User: What chemical problem does this site on the Actinomycetes S-adenosylmethionine tRNA ribosyltransferase pose for an antibody Fv?

Target: MDVDETGRALEQSILDLLAARAPTSTICPSEAARSVGSEDGWRNLMEPARRAARRLVAAGEVEVLQGGRVVDPATATGPIRIRRT

Starting Fv: VH: QVHLVQSGSELKKPGASVKVSCKASGYSIKNIEIKWVRQAPGQGLEWMGWIEAEGGKQAYAQGFTGRFVFSLDTSVDTAFLEISSLKTEDTGIYYCATIVLNQGGDSGFSYELKNVWGRGTLVTVSS VL: QSVLTQPPSASGTPGQSVNISCSGSSSNIGSSDVYWYQQLPGTAPKLLIYRDNKRPSGVPDRFSGSKSDTSASLAISGLRSEDEADYYCATWDKSLDIWLFGGGTKLTVL

Here is the predicted structure of the unmutated complex.
């Protein structure tokens, strides 16, 4: 259950990053991780950022892409992009 | 800590070209979307469009699709606006702007949203 | 004429509140996030409100945003002389596929 403060901050940073851009723009999870994490520790937030993106997909807020195509975040491996729905 | 430093004012004749620069410091231009805004003398803000390095994406608002070209040079973290075939109605202040999210304070696991504008570049087109 | 309609001027006295309206349509305010910008005389614009009602770091809470249907409002409470500025709403228009600015409102603090 417990989505901690970090997970909530990552979700909000994803939404704020997307809101700052045109609706067709995408972001990488690393942008959210860098916004929340320290310069030396943000990489540790990469997997939490991907989990935050999955939660936002489940909430209908965003979609996840690979190679320009919407994919199921549960099965995607490798680099992803995030876009608002 | 993020700054957008714009090039100095320009005085041009109709038909000439101008290239306005917008250098980012404190953040990589690869990770932001640069928006361009025009403001004619005594007038409101006009949305010109945007450019981002990721995916090579850019778009121009209606009215800015011909003589206005955005570009980036990521090696020097600089965005450019080039205006060709200048007309007197191109006179105005040209701003670059972005929004960044910075890690917010000592606790970690938080962030702050910052809106950053250049100071503007005055382009005067006069015969 | 701007697609997003703002009153061209507004005024108030120090300590009072003022609302600045922004009227649009279902293709913009009715379906997209609203932003508000402040432009002090001779300076670049500054973001006051994003995503309808959120404030960036450093913007005091006496600035607040709201929207209903196809209209948005910027409320400024506890007016101060330094609030004298031009104010612009902005949003995305899904029909035109562009960002929009309102025509701007000049606020005078008397």
């Amino acid at each position: 259950m417990d989505v901690d403060e970090t997970g909530r901050a990552l979700e909000q940073s994803i939404l704020d990053l997307l809101a700052a851009r045109a609706p067709t723009s995408t972001i990488c999870p690393s942008e959210a991780a860098r916004s929340v994490g320290s310069e030396d520790g943000w990489r540790n937030l990469m997997e939490p950022a991907r989990r935050a993106a999955r939660r936002l997909v489940a909430a209908g807020e965003v979609e996840v892409l690979q190679g320009g195509r919407v994919v199921d975040p549960a099965t995607a491996t490798g680099p992803i992009r995030i876009r608002r729905t | 800590q993020v700054h957008l430093v714009q090039s100095g004012s320009e005085l041009k004749k109709p038909g000439a070209s101008v290239k306005v620069s917008c250098k980012a410091s404190g953040y990589s231009i690869k990770n932001i979307e640069i928006k361009w805004v025009r403001q004619a003398p005594g007038q409101g803000l006009e949305w010109m469009g945007w450019i981002e390095a990721e995916g090579g994406k850019q778009a121009y608002a209606q009215g800015f699709t011909g003589r206005f070209v955005f570009s980036l040079d990521t090696s020097v973290d600089t965005a450019f606006l080039e205006i060709s075939s200048l007309k007197t109605e191109d006179t105005g202040i040209y701003y670059c702007a972005t929004i960044v999210l910075n890690q917010g304070g000592d606790s970690g696991f938080s962030y702050e949203l910052k809106n950053v504008w250049g100071r503007g570049t005055l382009v005067t087109v006069s015969s | 004429q701007s697609v997003l309609t703002q009153p061209p001027s507004a005024s108030g006295t120090p300590g009072q509140s003022v609302n600045i309206s922004c009227s649009g349509s279902s293709s913009n305010i009715g379906s997209s996030d609203v932003y508000w910008y402040q432009q002090l005389p001779g300076t670049a614009p500054k973001l006051l409100i994003y995503r309808d009602n959120k404030r960036p770091s450093g913007v005091p809470d006496r600035f607040s945003g709201s929207k209903s249907d196809t209209s948005a409002s910027l409320a400024i409470s506890g007016l101060r002389s330094e609030d004298e500025a031009d104010y612009y709403c902005a949003t995305w228009d899904k029909s035109l596929d562009i960002w929009l600015f309102g025509g701007g409102t000049k606020l005078t603090v008397l």

Model: The surface is mixed. Its helices offer small side chains and the acidic Asp16 and Glu31, a loop runs from Arg21 to Thr26, and strands carry Arg81 and Arg84. A binder has to accommodate both charges and replace the hydrogen bonds that buried polar groups lose with water. All structures and binding outcomes here are computed, and none has been measured. Numbering is sequential along each chain.

User: What impact does VH I32V have on binding strength?

Model: Predicted binding strength increases, and this design becomes the baseline. VH Ile32, in CDR-H1, only grazes target Arg21, and valine, one methyl group smaller, does the same. The contacts don't explain the gain.

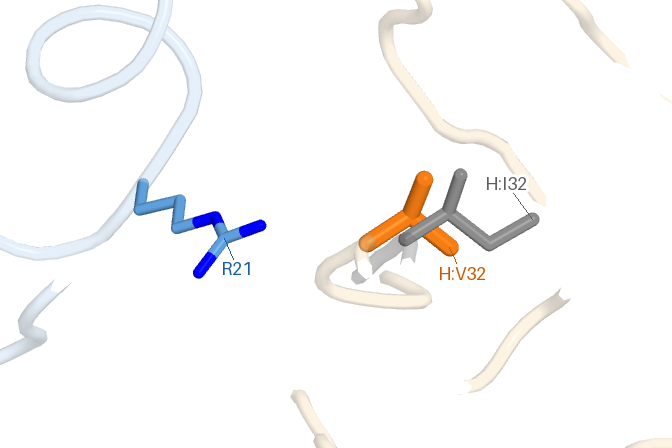
VH I32V near target Arg21, with the old side chain gray, the new one orange and target residues blue. Throughout, dashed lines are the polar contacts of just the one model drawn; the description keeps to bonds found in a majority of the models.

User: Say VH Y111M goes into the binder. Gain, loss, or no real change?

Model: A large predicted loss, so the baseline stays. VH Tyr111, in CDR-H3, lies against target Gln12, Ser13, Asp16 and Ser35, hydrogen-bonding to Asp16 and to the backbone of Gln12 and Ser13. With methionine, the complex cannot be modelled reliably. A flexible thioether probably replaces neither the flat ring nor its hydroxyl.

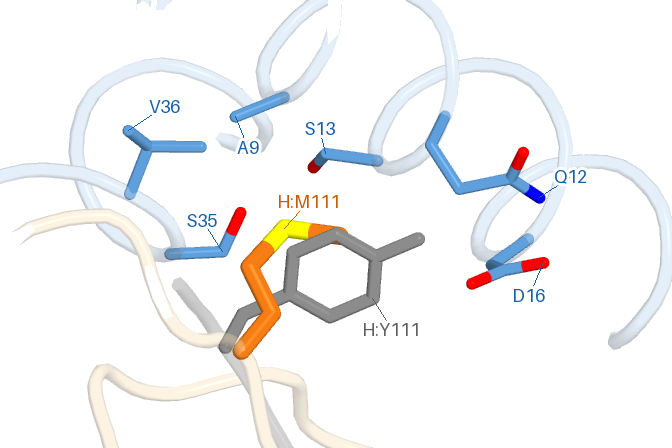
VH Y111M with target Gln12, Ser13, Asp16 and Ser35.

User: Does VH Q103T tend to improve or spoil binding?

Model: It is predicted to do neither, and is not kept. VH Gln103, in CDR-H3, rests on target Gly37 and forms a backbone-to-backbone hydrogen bond with Ser35. Threonine preserves that bond and adds bonds to the backbone of Val36 and Gly37, while VH Tyr111 loses its packing against Ser35. These changes may offset each other.

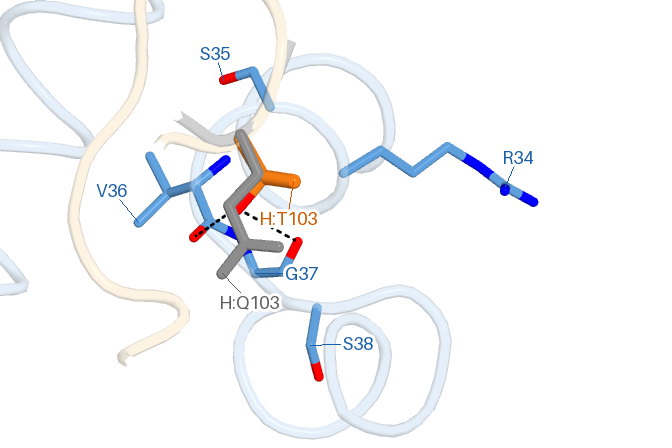
VH Q103T beside target Ser35, Val36 and Gly37.

User: Is VH S107V favourable or unfavourable?

Model: Neither; it looks neutral in the model, and serine stays. This CDR-H3 position makes no persistent contact with the target as serine or valine, so the added hydrophobic surface apparently has nothing to cover.

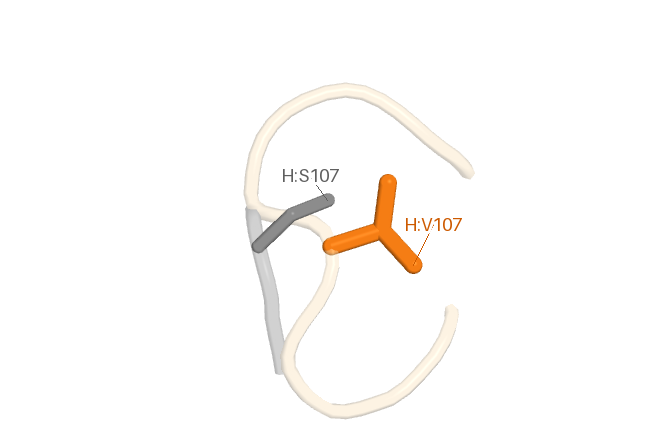
VH S107V, with no target residue close enough to draw.

User: With VH F109W, would the complex be more or less stable?

Model: About equally stable, by prediction, so the baseline holds. VH Phe109, in CDR-H3, leans on target Thr6, and tryptophan reaches Glu5 as well. Covering more of this polar patch seems to bring little.

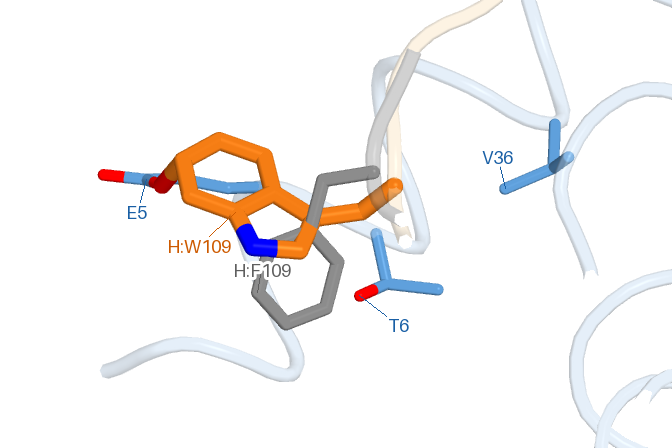
VH F109W with target Glu5, Thr6 and Val36.

User: How does VL D33E affect binding strength?

Model: Computed binding strength is essentially unaffected, and aspartate stays. VL Asp33, in CDR-L1, forms a salt bridge with target Arg84, and so does glutamate. The pairing appears to tolerate an extra methylene.

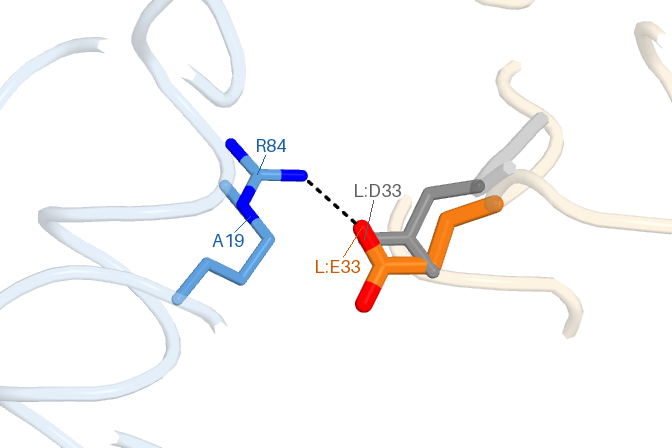
VL D33E with target Ala19 and Arg84.

User: Say we introduce VH S110N + VH Y111N + VL Y50R. Gain, loss, or no real change?

Model: A large loss is predicted, and none is kept. In the baseline, VH Ser110 in CDR-H3 brushes target Ser35 and Val36, VH Tyr111 makes its helix contacts, and the framework residue VL Tyr50 lies against Asp16 and hydrogen-bonds to it. The new design yields no trustworthy binding geometry. Removing both tyrosines from around Asp16 is a plausible cause, consistent with VH Y111M, but the effects cannot be separated.

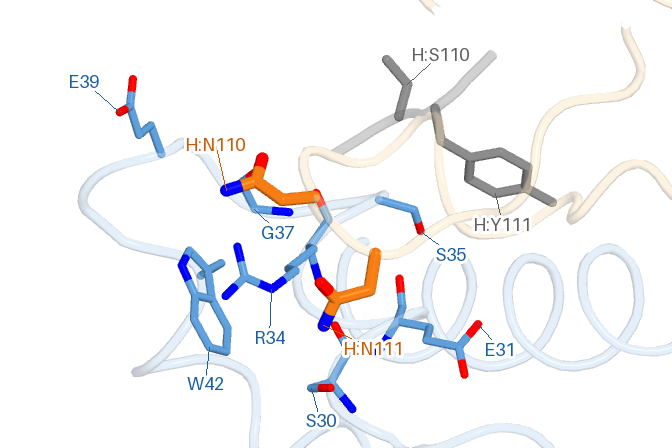
VH S110N + VH Y111N laid onto the earlier design's pose, near target Glu31, Arg34, Ser35 and Gly37.

User: Would VL R51V tend to improve binding or spoil it?

Model: It is predicted to spoil it, so arginine stays. VL Arg51, in CDR-L2, forms a salt bridge with target Asp16, hydrogen-bonds to Gln12 and lies along Leu15, Asp16 and Ala19. Valine only skims Asp16 and Ala19. VL Lys54 picks up a salt bridge to Asp16, but that apparently cannot replace arginine's combination of charge, reach and hydrogen bonding.

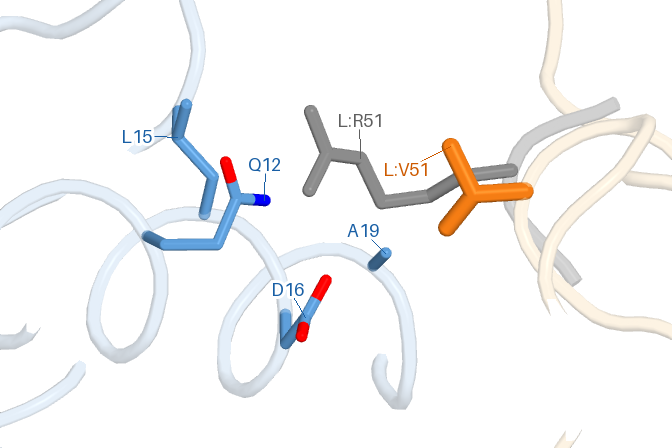
VL R51V with target Gln12, Leu15, Asp16 and Ala19.

User: Is VH G55E favourable or unfavourable for binding?

Model: Favourable in the prediction, and it joins VH I32V in the baseline. VH Gly55, in CDR-H2, has no lasting target contact. Glutamate fits against target Thr26 and Arg81, hydrogen-bonds to the side chain and backbone of Thr26, and forms a salt bridge with Arg81. This seems to outweigh two costs: VH Glu52 loses its hydrogen bond to target Ser25, and VH Glu54 now sits near the similarly charged target Glu31.

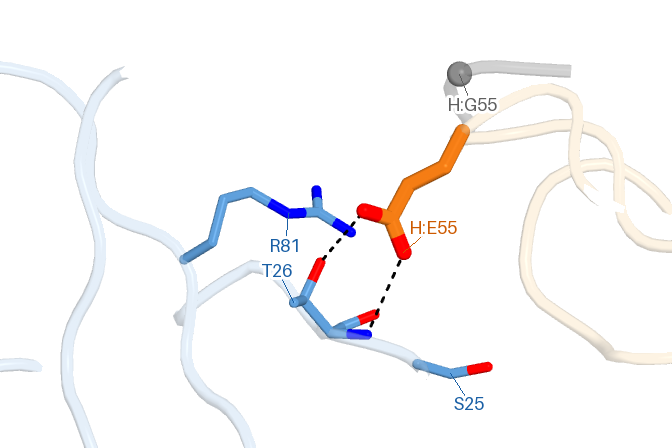
VH G55E with target Ser25, Thr26 and Arg81.

User: If VH F109V goes in, is the complex more or less stable?

Model: Its modelled stability is about the same, and phenylalanine remains. Valine trades the ring's contact with target Thr6 for one with Glu5. Since tryptophan is also neutral, side-chain size seems to matter little here.

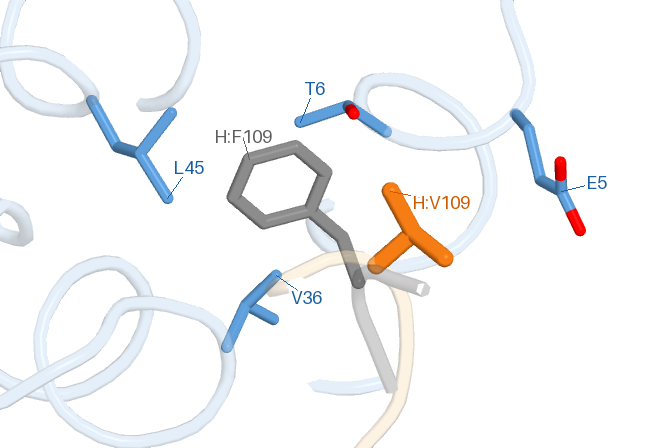
VH F109V with target Glu5, Thr6 and Val36.

User: What does VH Q103P do to binding strength?

Model: Predicted strength hardly moves, so the baseline is unchanged. Glutamine's backbone bond to target Ser35 disappears, as does its contact with Ser38, and proline, which has no backbone NH, nestles against Ser35, Val36 and Gly37. Nearby, VH Gly108 gains a backbone hydrogen bond to target Thr6, VH Phe109 reaches Glu5, and VH Tyr111 exchanges Ser35 for Ala9. The loop appears able to compensate.

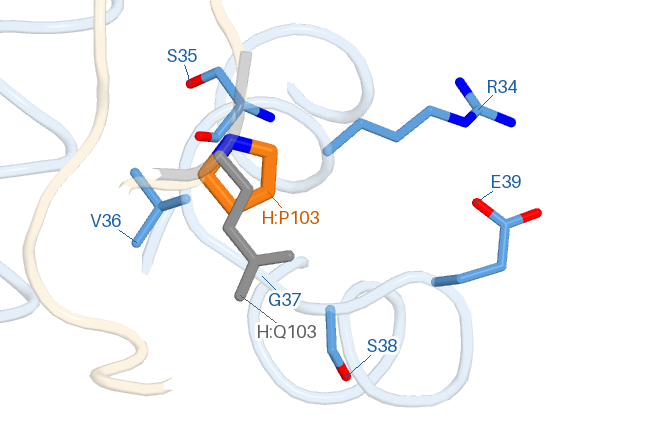
VH Q103P beside target Ser35, Val36, Gly37 and Ser38.

User: Say we make VH G108P. Gain, loss, or no real change?

Model: No real change is predicted, and glycine stays. VH Gly108, in CDR-H3, has no consistent target contact, and proline just brushes target Met1. VH Gln103 swaps target Ser38 for Val36, and VH Leu101 loses Ser35. Restricting the backbone here seems only to reshuffle contacts.

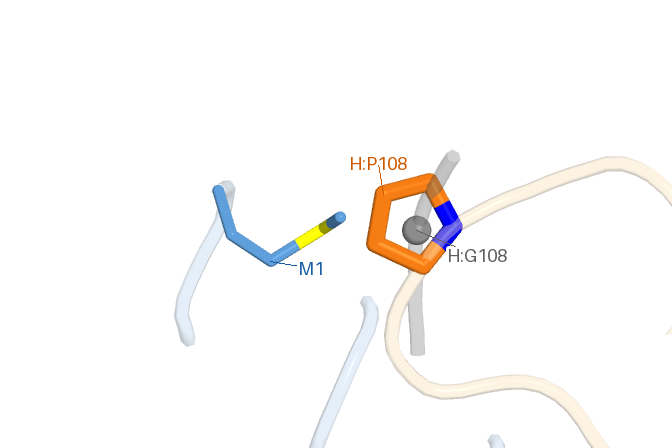
VH G108P near target Met1.

User: Does VH E52Q + VH E54D + VH S107Q tend to improve or spoil binding?

Model: The prediction is that it improves it, and all three enter the baseline. In CDR-H2, VH Glu52 has no stable contact, while glutamine lightly touches target Ser25. VH Glu54 lies against target Arg81 and forms a salt bridge with it; aspartate gives up the packing but bridges both Arg21 and Arg81, still close to Glu31. VH position 107 remains out of contact, and VH Lys57 loses its hydrogen bond to the target Thr24 backbone. The added salt bridge and reduced crowding of acids may help, but no substitution can be credited alone.

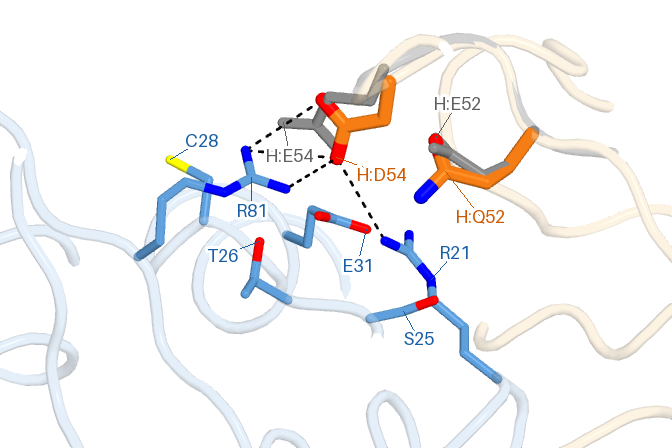
VH E52Q + VH E54D with target Arg21, Ser25, Glu31 and Arg81.

User: Is VH K57N favourable or unfavourable?

Model: Strongly unfavourable in the model, so lysine stays. VH Lys57, in CDR-H2, only grazes target Thr24, and asparagine grazes Thr26 instead, which explains little. Elsewhere, VH Asp54 loses its salt bridge to target Arg21 and VH Glu55 its bond to the Thr26 backbone. There are gains too: VH Glu33 bonds to Ser25, VH Gln52 bonds to the Thr26 backbone, and VH Asp54 settles against Arg81, away from Glu31. Lysine may help position this acidic loop, though that is an inference.

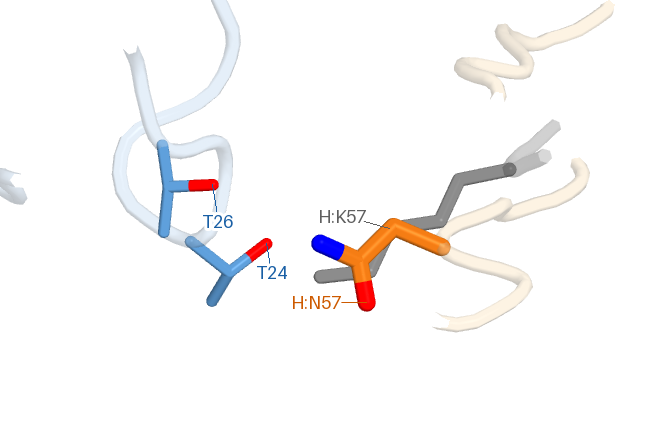
VH K57N with target Thr24 and Thr26.

User: With VH L113N, would the complex be more or less stable?

Model: Less stable, as computed, so leucine is retained. VH Leu113, in CDR-H3, sits against target Asp16, whereas asparagine hardly reaches it. Leucine probably supplies a close fit and shields the polar bonds around Asp16 from water.

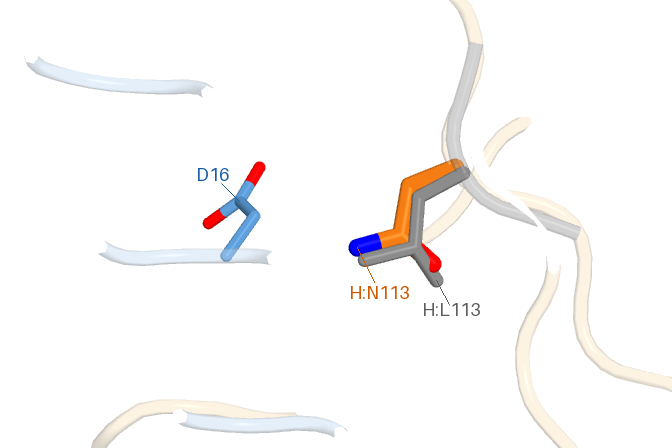
VH L113N beside target Asp16.

User: Which design is best overall?

Model: The one carrying VH I32V + E52Q + E54D + G55E + S107Q, with VL unchanged. It is predicted to bind far better than the start, and its interface is modelled with confidence.

Final Fv: VH: QVHLVQSGSELKKPGASVKVSCKASGYSIKNVEIKWVRQAPGQGLEWMGWIQADEGKQAYAQGFTGRFVFSLDTSVDTAFLEISSLKTEDTGIYYCATIVLNQGGDQGFSYELKNVWGRGTLVTVSS VL: QSVLTQPPSASGTPGQSVNISCSGSSSNIGSSDVYWYQQLPGTAPKLLIYRDNKRPSGVPDRFSGSKSDTSASLAISGLRSEDEADYYCATWDKSLDIWLFGGGTKLTVL

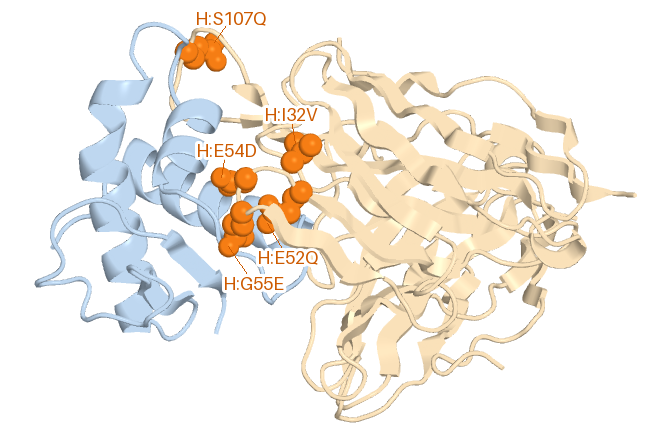
The whole final complex, with the target pale blue, the binder pale orange and side chains that differ from the start as orange spheres.

User: What does this target want from a binder?

Model: The predictions favour enclosing target Asp16 with a hydrogen-bonding aromatic at VH Tyr111, a long cation at VL Arg51 and a hydrophobic side chain at VH Leu113. VL Tyr50 joins them, though it is never varied alone.

They also favour acids facing the target's arginines: VH Glu55 at Thr26 and Arg81, VH Asp54 at Arg21 and Arg81 (alongside VH Gln52), and either acid at VL 33 for Arg84. Valine is preferred to isoleucine at VH 32, for unclear reasons. VH Trp50, VL Trp92 and VL Trp99 cover the target loop around Ala22, but their importance is untested.

VH positions 103, 107, 108 and 109 tolerate the changes tried singly, with no predicted gain. The predictions argue against replacing VH Tyr111, giving up the charge and reach of VL Arg51, putting a small polar residue at VH 113, or exchanging VH Lys57 for asparagine, however slight its direct contact looks.